# Shaping a nanobody against transcription elongation factor 1 homolog

The target, transcription elongation factor 1 homolog from Dikarya: MGKRKAARKPTGPKKDKTTLPKTFECLFCSRNDAVQVKLDQKNGMGYLNCKVCNMRFESTINSLTAPVDLYHDWIDANDEVNFPQQKKKRVEDRPPASDEED

The starting binder, a nanobody (VHH) of 124 residues: QVQLQESGGGLVQPGGSLRLSCAASGFTFSDGYMSWVRQAPGEGREWVSGIDVDTGSTDYADSVKGRFTIARDNVKNTLYLLMDSLKSDDTAVYYCAKPDLVPTTNGTISALSWGQGTQVTVSS

Computed backbone of the complex, before any changes:
Amino acid sequence: MGKRKAARKPTGPKKDKTTLPKTFECLFCSRNDAVQVKLDQKNGMGYLNCKVCNMRFESTINSLTAPVDLYHDWIDANDEVNFPQQKKKRVEDRPPASDEED
Amino acid sequence: QVQLQESGGGLVQPGGSLRLSCAASGFTFSDGYMSWVRQAPGEGREWVSGIDVDTGSTDYADSVKGRFTIARDNVKNTLYLLMDSLKSDDTAVYYCAKPDLVPTTNGTISALSWGQGTQVTVSS
Repeated sequence: MGKRKAARKPTGPKKDKTTLPKTFECLFCSRNDAVQVKLDQKNGMGYLNCKVCNMRFESTINSLTAPVDLYHDWIDANDEVNFPQQKKKRVEDRPPASDEED
Repeated sequence: QVQLQESGGGLVQPGGSLRLSCAASGFTFSDGYMSWVRQAPGEGREWVSGIDVDTGSTDYADSVKGRFTIARDNVKNTLYLLMDSLKSDDTAVYYCAKPDLVPTTNGTISALSWGQGTQVTVSS
């Protein structure tokens, strides 16, 4: 085959770092590669944690979920719940008015 | 619910030391993680240090490693940040924080409870 399909050998070592990132920058401590993602396809759960500041997230996944998808889900959930760097998010990010309420 | 009160900040010269305290109520130090976070004027919040109360494991931001020490006192239910060799870049409001796992629309996430903060100013 001109595509080298055989070059991907899915039975290769669980060696990881081939193409898709599995670690990310933390929203809280800003440490690069501190957020680790583990996808448990057998149980349909994804787990995310920062190894530096210990913030955690978990959510359901499916067979198509990639680590970056869980990371983005964490960002979205964090906007709803937490925002150590985003203030209150009352309206948009309007500095002196960003927290005065309606 | 969880309540956190920071204290011990103040004005100090470069090279000086301070000890920050965070009094906690509404929970016991039975498990979990606690941290110190700071916010300098005009900047976002920066995580400084954390301690896993179950294992006693500690960690620090690179900018403070070797100068700051996080510790806790289970009898007083108090978290400490011992700051040595202070620099002007350490000027900020310091907060202690406690995460708890809570359900959300998108899953279960660590949600932080914050204190009111204590001001540390390092200037000559």

The site combines loops, strands and a helical face. The target's loop residues F28, C29, V52 and C53 meet the binder's framework residue W47. The target's strand residues from N54 to S59 lie mostly against CDR3, which pairs with them through backbone hydrogen bonds. Beside them, the target's helical residues W74, A77, N78 and V81 join its F57 around the binder's I109.

Residues are numbered sequentially along each chain, without an antibody numbering scheme. However plausible they look, the structures and binding effects described here are computed predictions, and none is measured. Each mutant carries one or more swaps and is compared with the baseline, the best design so far, from which it is made.

## CDR1 and the end of CDR3

Carrying Y33F, the binder is predicted to bind better than the starting design. In CDR1, Y33 rests against the target's C53 and N54 and hydrogen-bonds to the backbone of V52. F33 gives up that bond and packs against V52 instead, keeping the other contacts. A hydroxyl must shed water to enter an interface, and here its bond may not repay the cost. This mutant becomes the baseline.

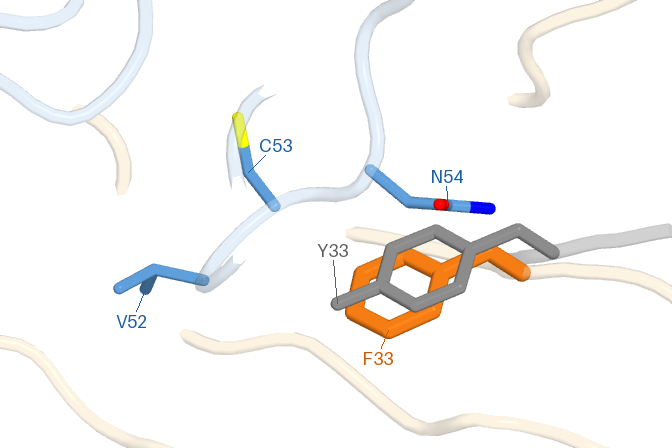
Y33F beside the target's V52, C53 and N54, with the old side chain in gray, the new one in orange and target residues in blue. Only one of the repeated predictions is pictured each time, with dashes for its possible hydrogen bonds; a bond that most other predictions lack is treated as absent in the text.

The mutant with S35W and S110W shows a large loss in predicted affinity. In CDR1, position 35 trades the target's F28 for N54. In CDR3, W110 keeps its backbone pairing with the target's R56 but loses the serine's side-chain bond to that residue, along with contacts to M55 and N82. The binder shifts, and its W47 leaves the target's F28 and C29, suggesting that at least one tryptophan is too bulky. Neither swap is kept.

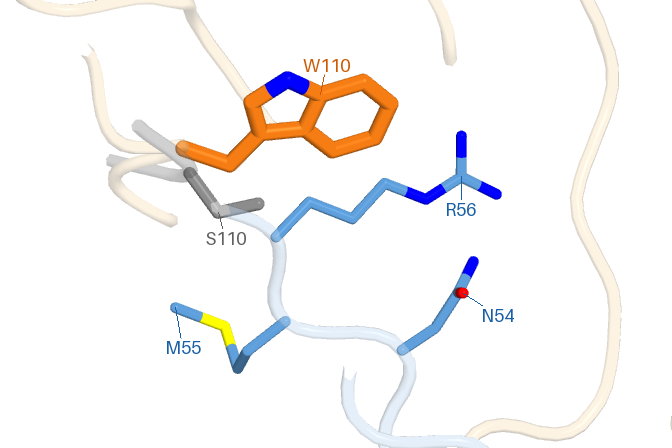
S110W with the target's N54, M55 and R56.

With F33Y, P103E and L112Y, the computed affinity for the target falls. The restored Y33 no longer packs against the target's V52, and position 103 in CDR3 makes no lasting contact before or after. Y112 still meets the target's F28 and M55 but lacks the leucine's packing against N82 and F83. Either loss could matter, and the baseline stands.

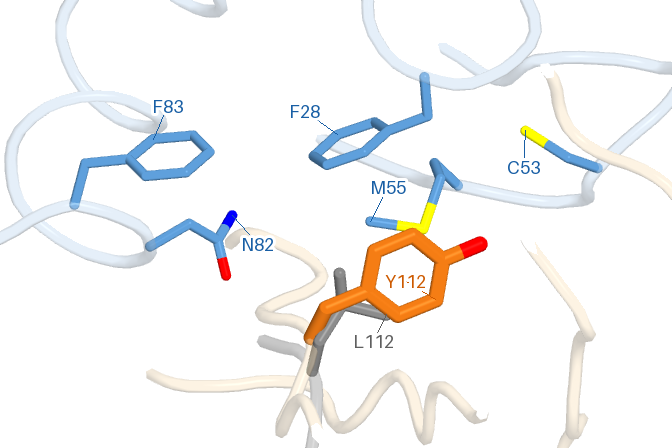
L112Y among the target's F28, M55, N82 and F83.

L112I is predicted to be strongly unfavorable for binding. L112 lies among the target's F28, M55, N82 and F83, with a backbone bond to N82, whereas the isoleucine mutant cannot be placed reliably on the target. The two side chains are isomers, so shape probably matters here beyond hydrophobicity: isoleucine branches closer to the backbone. Leucine stays.

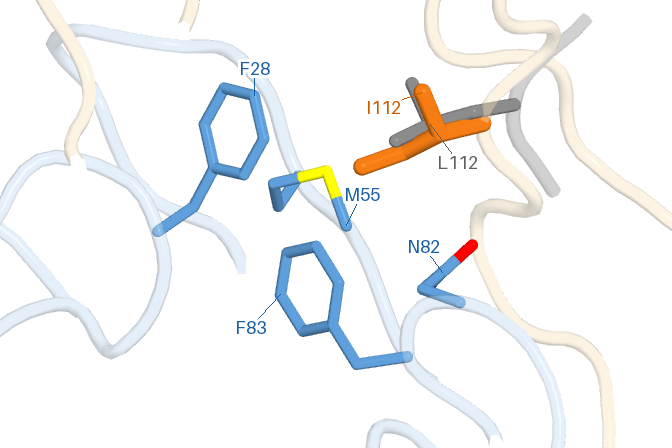
L112I with the target's F28, M55, N82 and F83.

## CDR3 along the strand, with position 33

Carrying F33L and N106I, the binder is expected to bind worse than the baseline. I106 keeps the asparagine's backbone bond to the target's S59 and adds packing against F57, D73 and A77. L33, however, no longer reaches the target's V52. The swaps cannot be judged separately, but added contacts evidently do not guarantee a better design. Both are dropped.

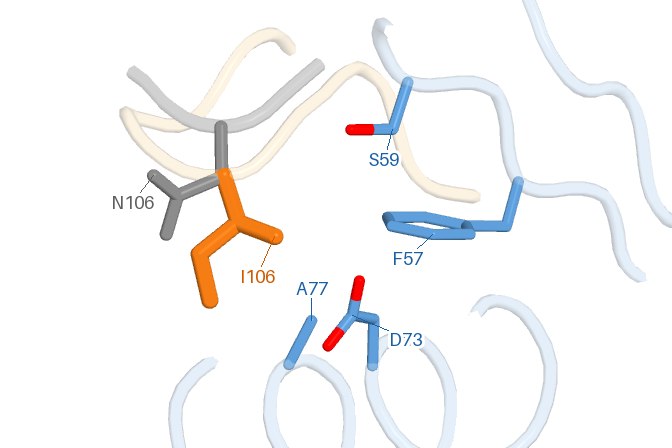
N106I near the target's F57, S59, D73 and A77.

For the mutant with T108N and I109F, the prediction is a large loss in affinity. In the baseline, T108 pairs its backbone with the target's E58, while I109 nestles between the target's F57 and the helical W74, A77, N78 and V81. The mutant has no dependable binding arrangement, so its new contacts are unknown. A ring may fit poorly between strand and helix, though either swap could contribute. The baseline is unchanged.

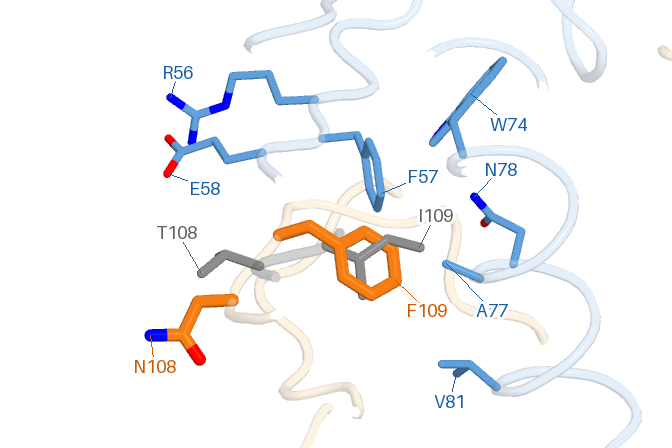
T108N and I109F with the target's F57, E58, W74, A77, N78 and V81.

With F33V, N106H and L112Q, the modelled affinity falls sharply. H106 gains packing against the target's D76 and A77, and the binder's T104 and T105 reach the target's E80. Against this, V33 loses the target's V52, and Q112 loses N82 and F83. The binder's S110 also gives up its bond to N82, and its L101 leaves the target's R56. A polar glutamine may suit the largely nonpolar surroundings of position 112 poorly, but its effect is not isolated. The mutant is set aside.

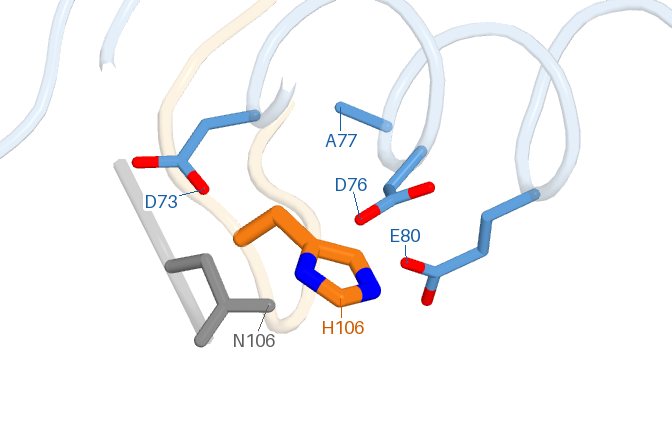
N106H beside the target's D73, D76, A77 and E80.

## CDR1 and CDR2 at the target's loops

F33M is computed to be unfavorable for binding. Where F33 lies against the target's V52, C53 and N54, methionine only grazes them. A flat, rigid ring seems to cover this patch better than a flexible chain, consistent with the contact that leucine and valine also lose here. F33 remains.

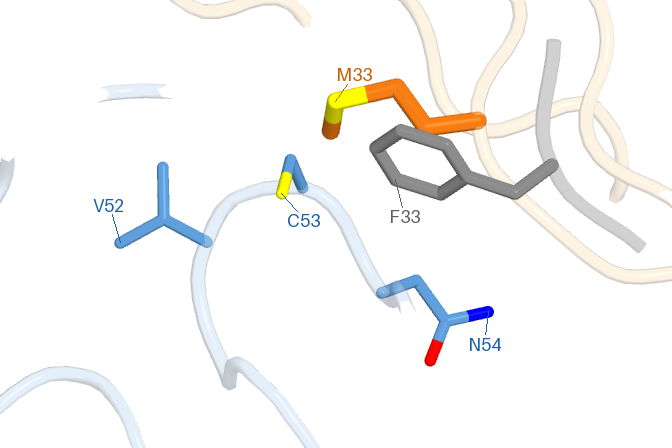
F33M with the target's V52, C53 and N54.

Carrying D59L, the binder is predicted to bind less well than the baseline. D59, in CDR2, forms a salt bridge with the target's R31. Leucine replaces it with packing against the target's V52, while the binder's L101 and L112 lose their packing against R56 and N82 of the target, respectively. The nonpolar contact appears to be a poor substitute for the charge pair, and D59 is retained.

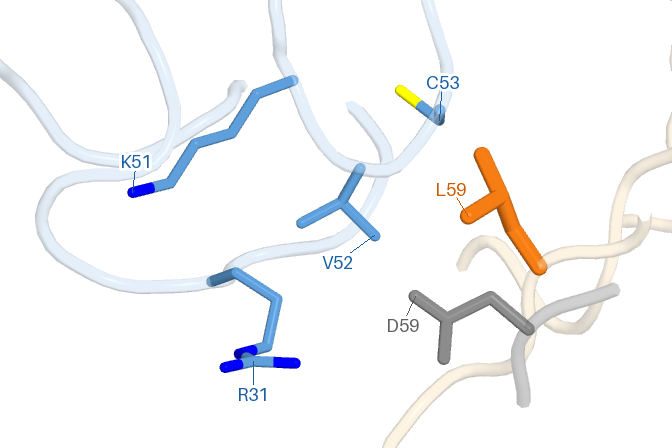
D59L near the target's R31, K51, V52 and C53.

## CDR3 between strand and helix

The mutant combining T104L, N106G and G107A shows a gain in predicted affinity. T104 has no stable contact, whereas L104 reaches the target's V81. Position 106 exchanges a backbone bond to the target's S59 for backbone pairing with T60. A107 packs against the target's F57 and S59, where glycine only brushes the strand. Glycine's flexibility at 106 may help the loop settle while its neighbors add nonpolar surface, although the credit belongs to the set. All three swaps enter the baseline.

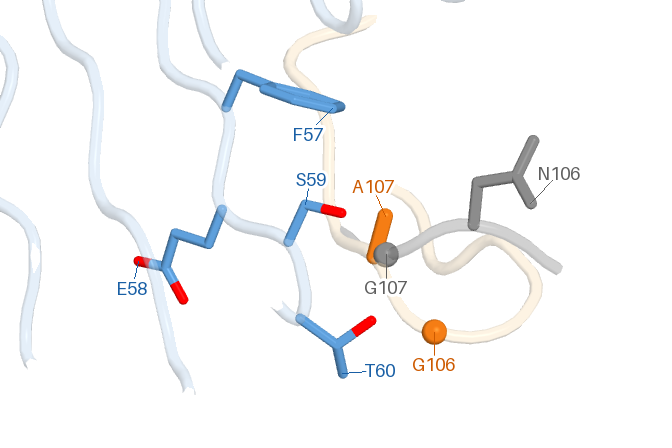
N106G and G107A along the target's F57, E58, S59 and T60.

With L112F, the expected affinity for the target falls. F112 keeps contact with the target's F28 and M55 and the backbone bond to N82, but no longer packs against N82. The binder's S35 also loses touch with F28. As with tyrosine, a ring seems to fit this space less neatly than leucine, which is kept.

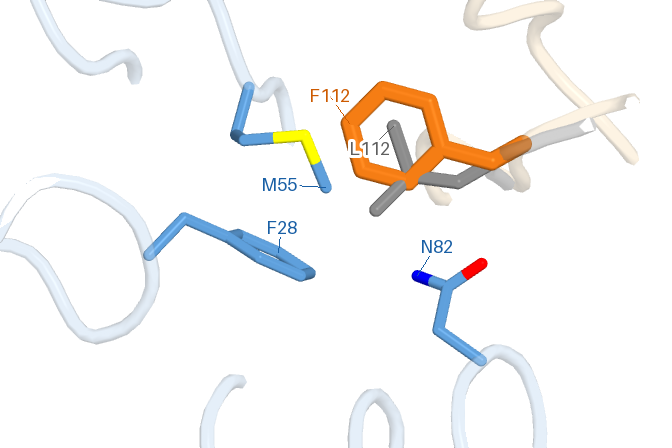
L112F with the target's F28, M55 and N82.

I109F alone is predicted to be highly unfavorable for binding. Isoleucine's close fit among the target's F57, W74, A77, N78 and V81 gives way to a complex too uncertain to interpret. This swap is therefore enough to cause a large setback on the present baseline, and it could account for the earlier result alongside T108N. I109 stays.

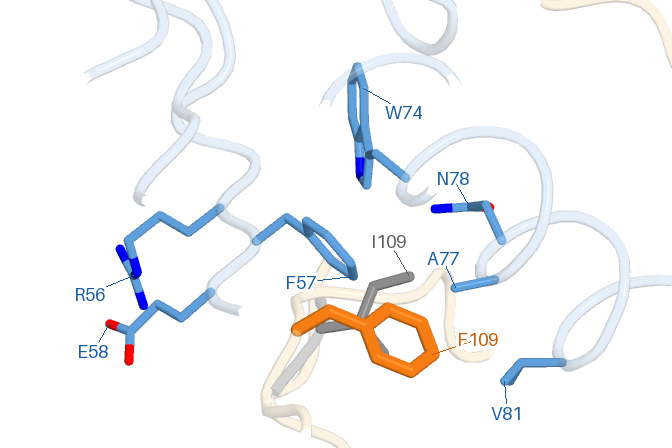
I109F among the target's F57, W74, A77, N78 and V81.

## Around the target's F28, M55 and F57

Carrying S35V, the binder is modelled as binding far worse than the baseline. S35 sits against the target's F28, but valine makes no persistent target contact, and the binder's framework residue V37 loses F28 as well. Even a modest, branched side chain may disturb the surface that receives this ring, or the serine hydroxyl may help organize it. The swap is rejected.

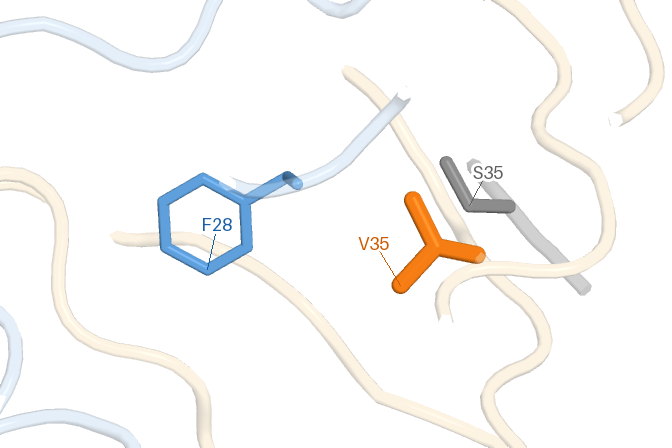
S35V beside the target's F28.

For the mutant with S110F and L112S, the computed result is a large loss in affinity. In the baseline, S110 bonds to the backbone of the target's R56 through both its own backbone and its hydroxyl, and L112 covers the target's F28 and M55. No trustworthy placement emerges for the mutant. Crowding at 110 and lost nonpolar surface at 112 are both plausible causes, and neither swap goes forward.

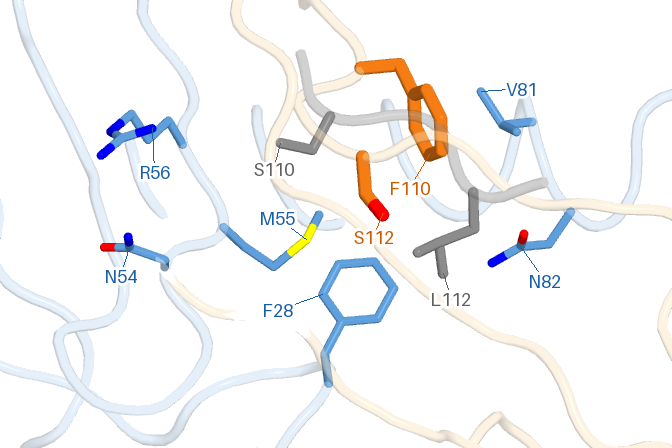
S110F and L112S with the target's F28, M55, R56 and N82.

With T108S, S110R and A111S, the predicted affinity drops steeply. Before the swaps, T108 and S110 pair with the target's E58 and R56, while A111 only skims the target's V81 and N82. Afterward, the binder's position is unresolved. Every large side chain tried at 110 accompanies a large loss, which suggests limited room, although none is tested alone. The baseline holds.

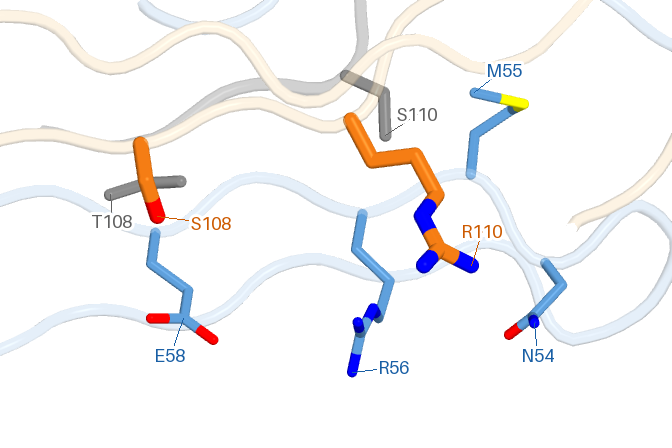
S110R and T108S beside the target's N54, M55, R56 and E58.

I109W is expected to be very unfavorable for binding. Like phenylalanine, tryptophan leaves no reliable model of the complex to compare with isoleucine's packing between the target's F57 and helix. Together, the two single swaps suggest a recess that accepts a compact aliphatic group but cannot accommodate an aromatic ring. Isoleucine is retained.

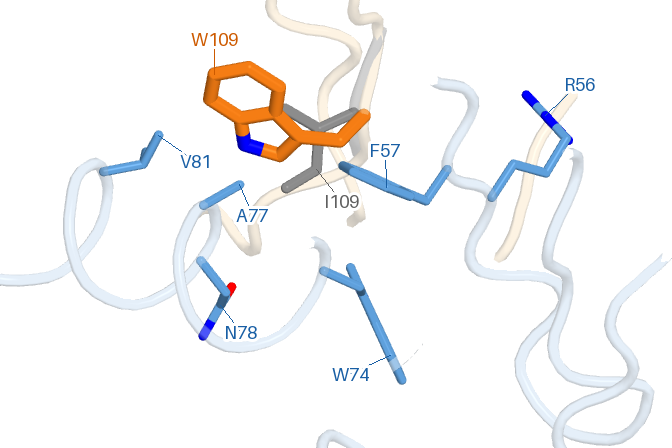
I109W among the target's F57, W74, A77, N78 and V81.

## Around the target's C53 and R56

Carrying V53G and P99N, the binder is predicted to bind better than the baseline. The binder's position 53, in CDR2, has no stable target contact with either residue. At the start of CDR3, P99 scarcely meets the target's M55, whereas N99 hydrogen-bonds to the backbone of the target's C53. The binder's W47 also gains packing against C53. The new bond is a plausible explanation, but either swap could also act through loop shape. Both join the baseline.

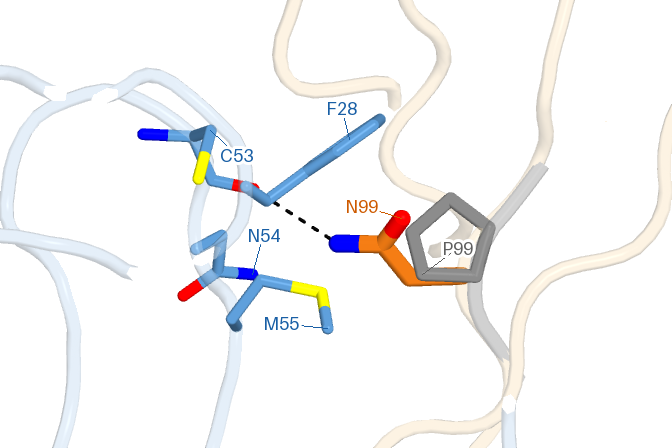
P99N with the target's F28, C53, N54 and M55.

The mutant with F33Y, S35L and L101Y shows a large loss in computed affinity. Y101 keeps the leucine's contact with the target's R56 and adds packing and a hydrogen bond to E58. However, Y33 loses the target's V52 and C53, and the binder's positions 35, 37 and 114 all lose the target's F28. The backbone bond from the binder's Y60 to the target's R31 also disappears. The resemblance to S35V makes S35L a suspect, without proving it responsible. None of these swaps is kept.

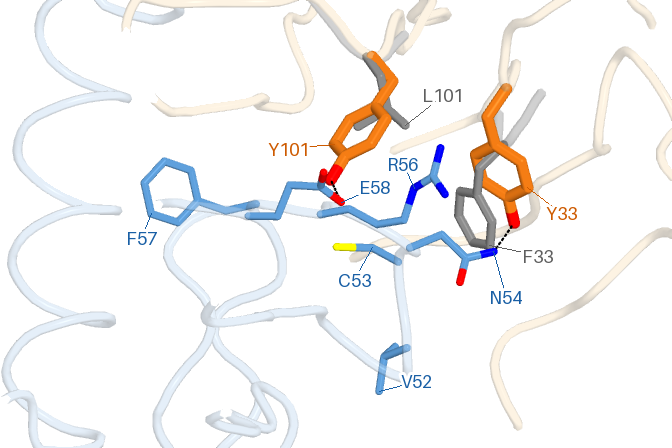
F33Y and L101Y with the target's V52, C53, N54, R56 and E58.

## The whole interface

The best design carries Y33F, V53G, P99N, T104L, N106G and G107A. It is predicted to bind far better than the starting nanobody, and its interface is modelled with confidence.

Its sequence: QVQLQESGGGLVQPGGSLRLSCAASGFTFSDGFMSWVRQAPGEGREWVSGIDGDTGSTDYADSVKGRFTIARDNVKNTLYLLMDSLKSDDTAVYYCAKNDLVPLTGATISALSWGQGTQVTVSS

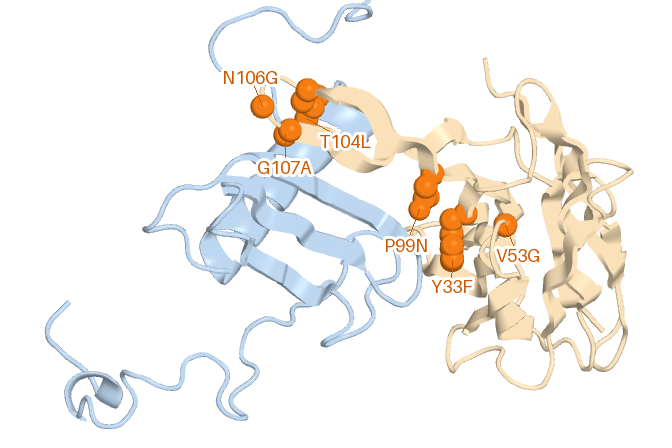
The whole final complex, with the target in pale blue, the binder in pale orange and side chains that differ from the start as orange spheres.

## What the target asks of a binder

Along the target's strand, the predictions favor a CDR3 that pairs backbone to backbone, with the binder's G106, T108 and S110 opposite the target's T60, E58 and R56. They favor a small, hydrogen-bonding serine at 110 and precisely shaped aliphatic side chains nearby: isoleucine at 109, between strand and helix, and leucine at 112, against the target's F28 and M55. The binder's L104, G106 and A107 are favored as a group.

At the target's loops, the predictions favor phenylalanine at binder position 33 and an acidic residue at 59, facing the target's R31. They also favor serine at 35, where it joins the binder's V37, W47 and W114 around the target's F28. The binder's N99, favored together with G53, supplies a bond to the target's backbone.

The predictions argue against aromatic rings at binder positions 109 and 112, isoleucine at 112, larger side chains at 35 and, less directly, bulk at 110. New contacts elsewhere are not expected to pay off when they come with a looser hold on the target's F28, V52 or N82.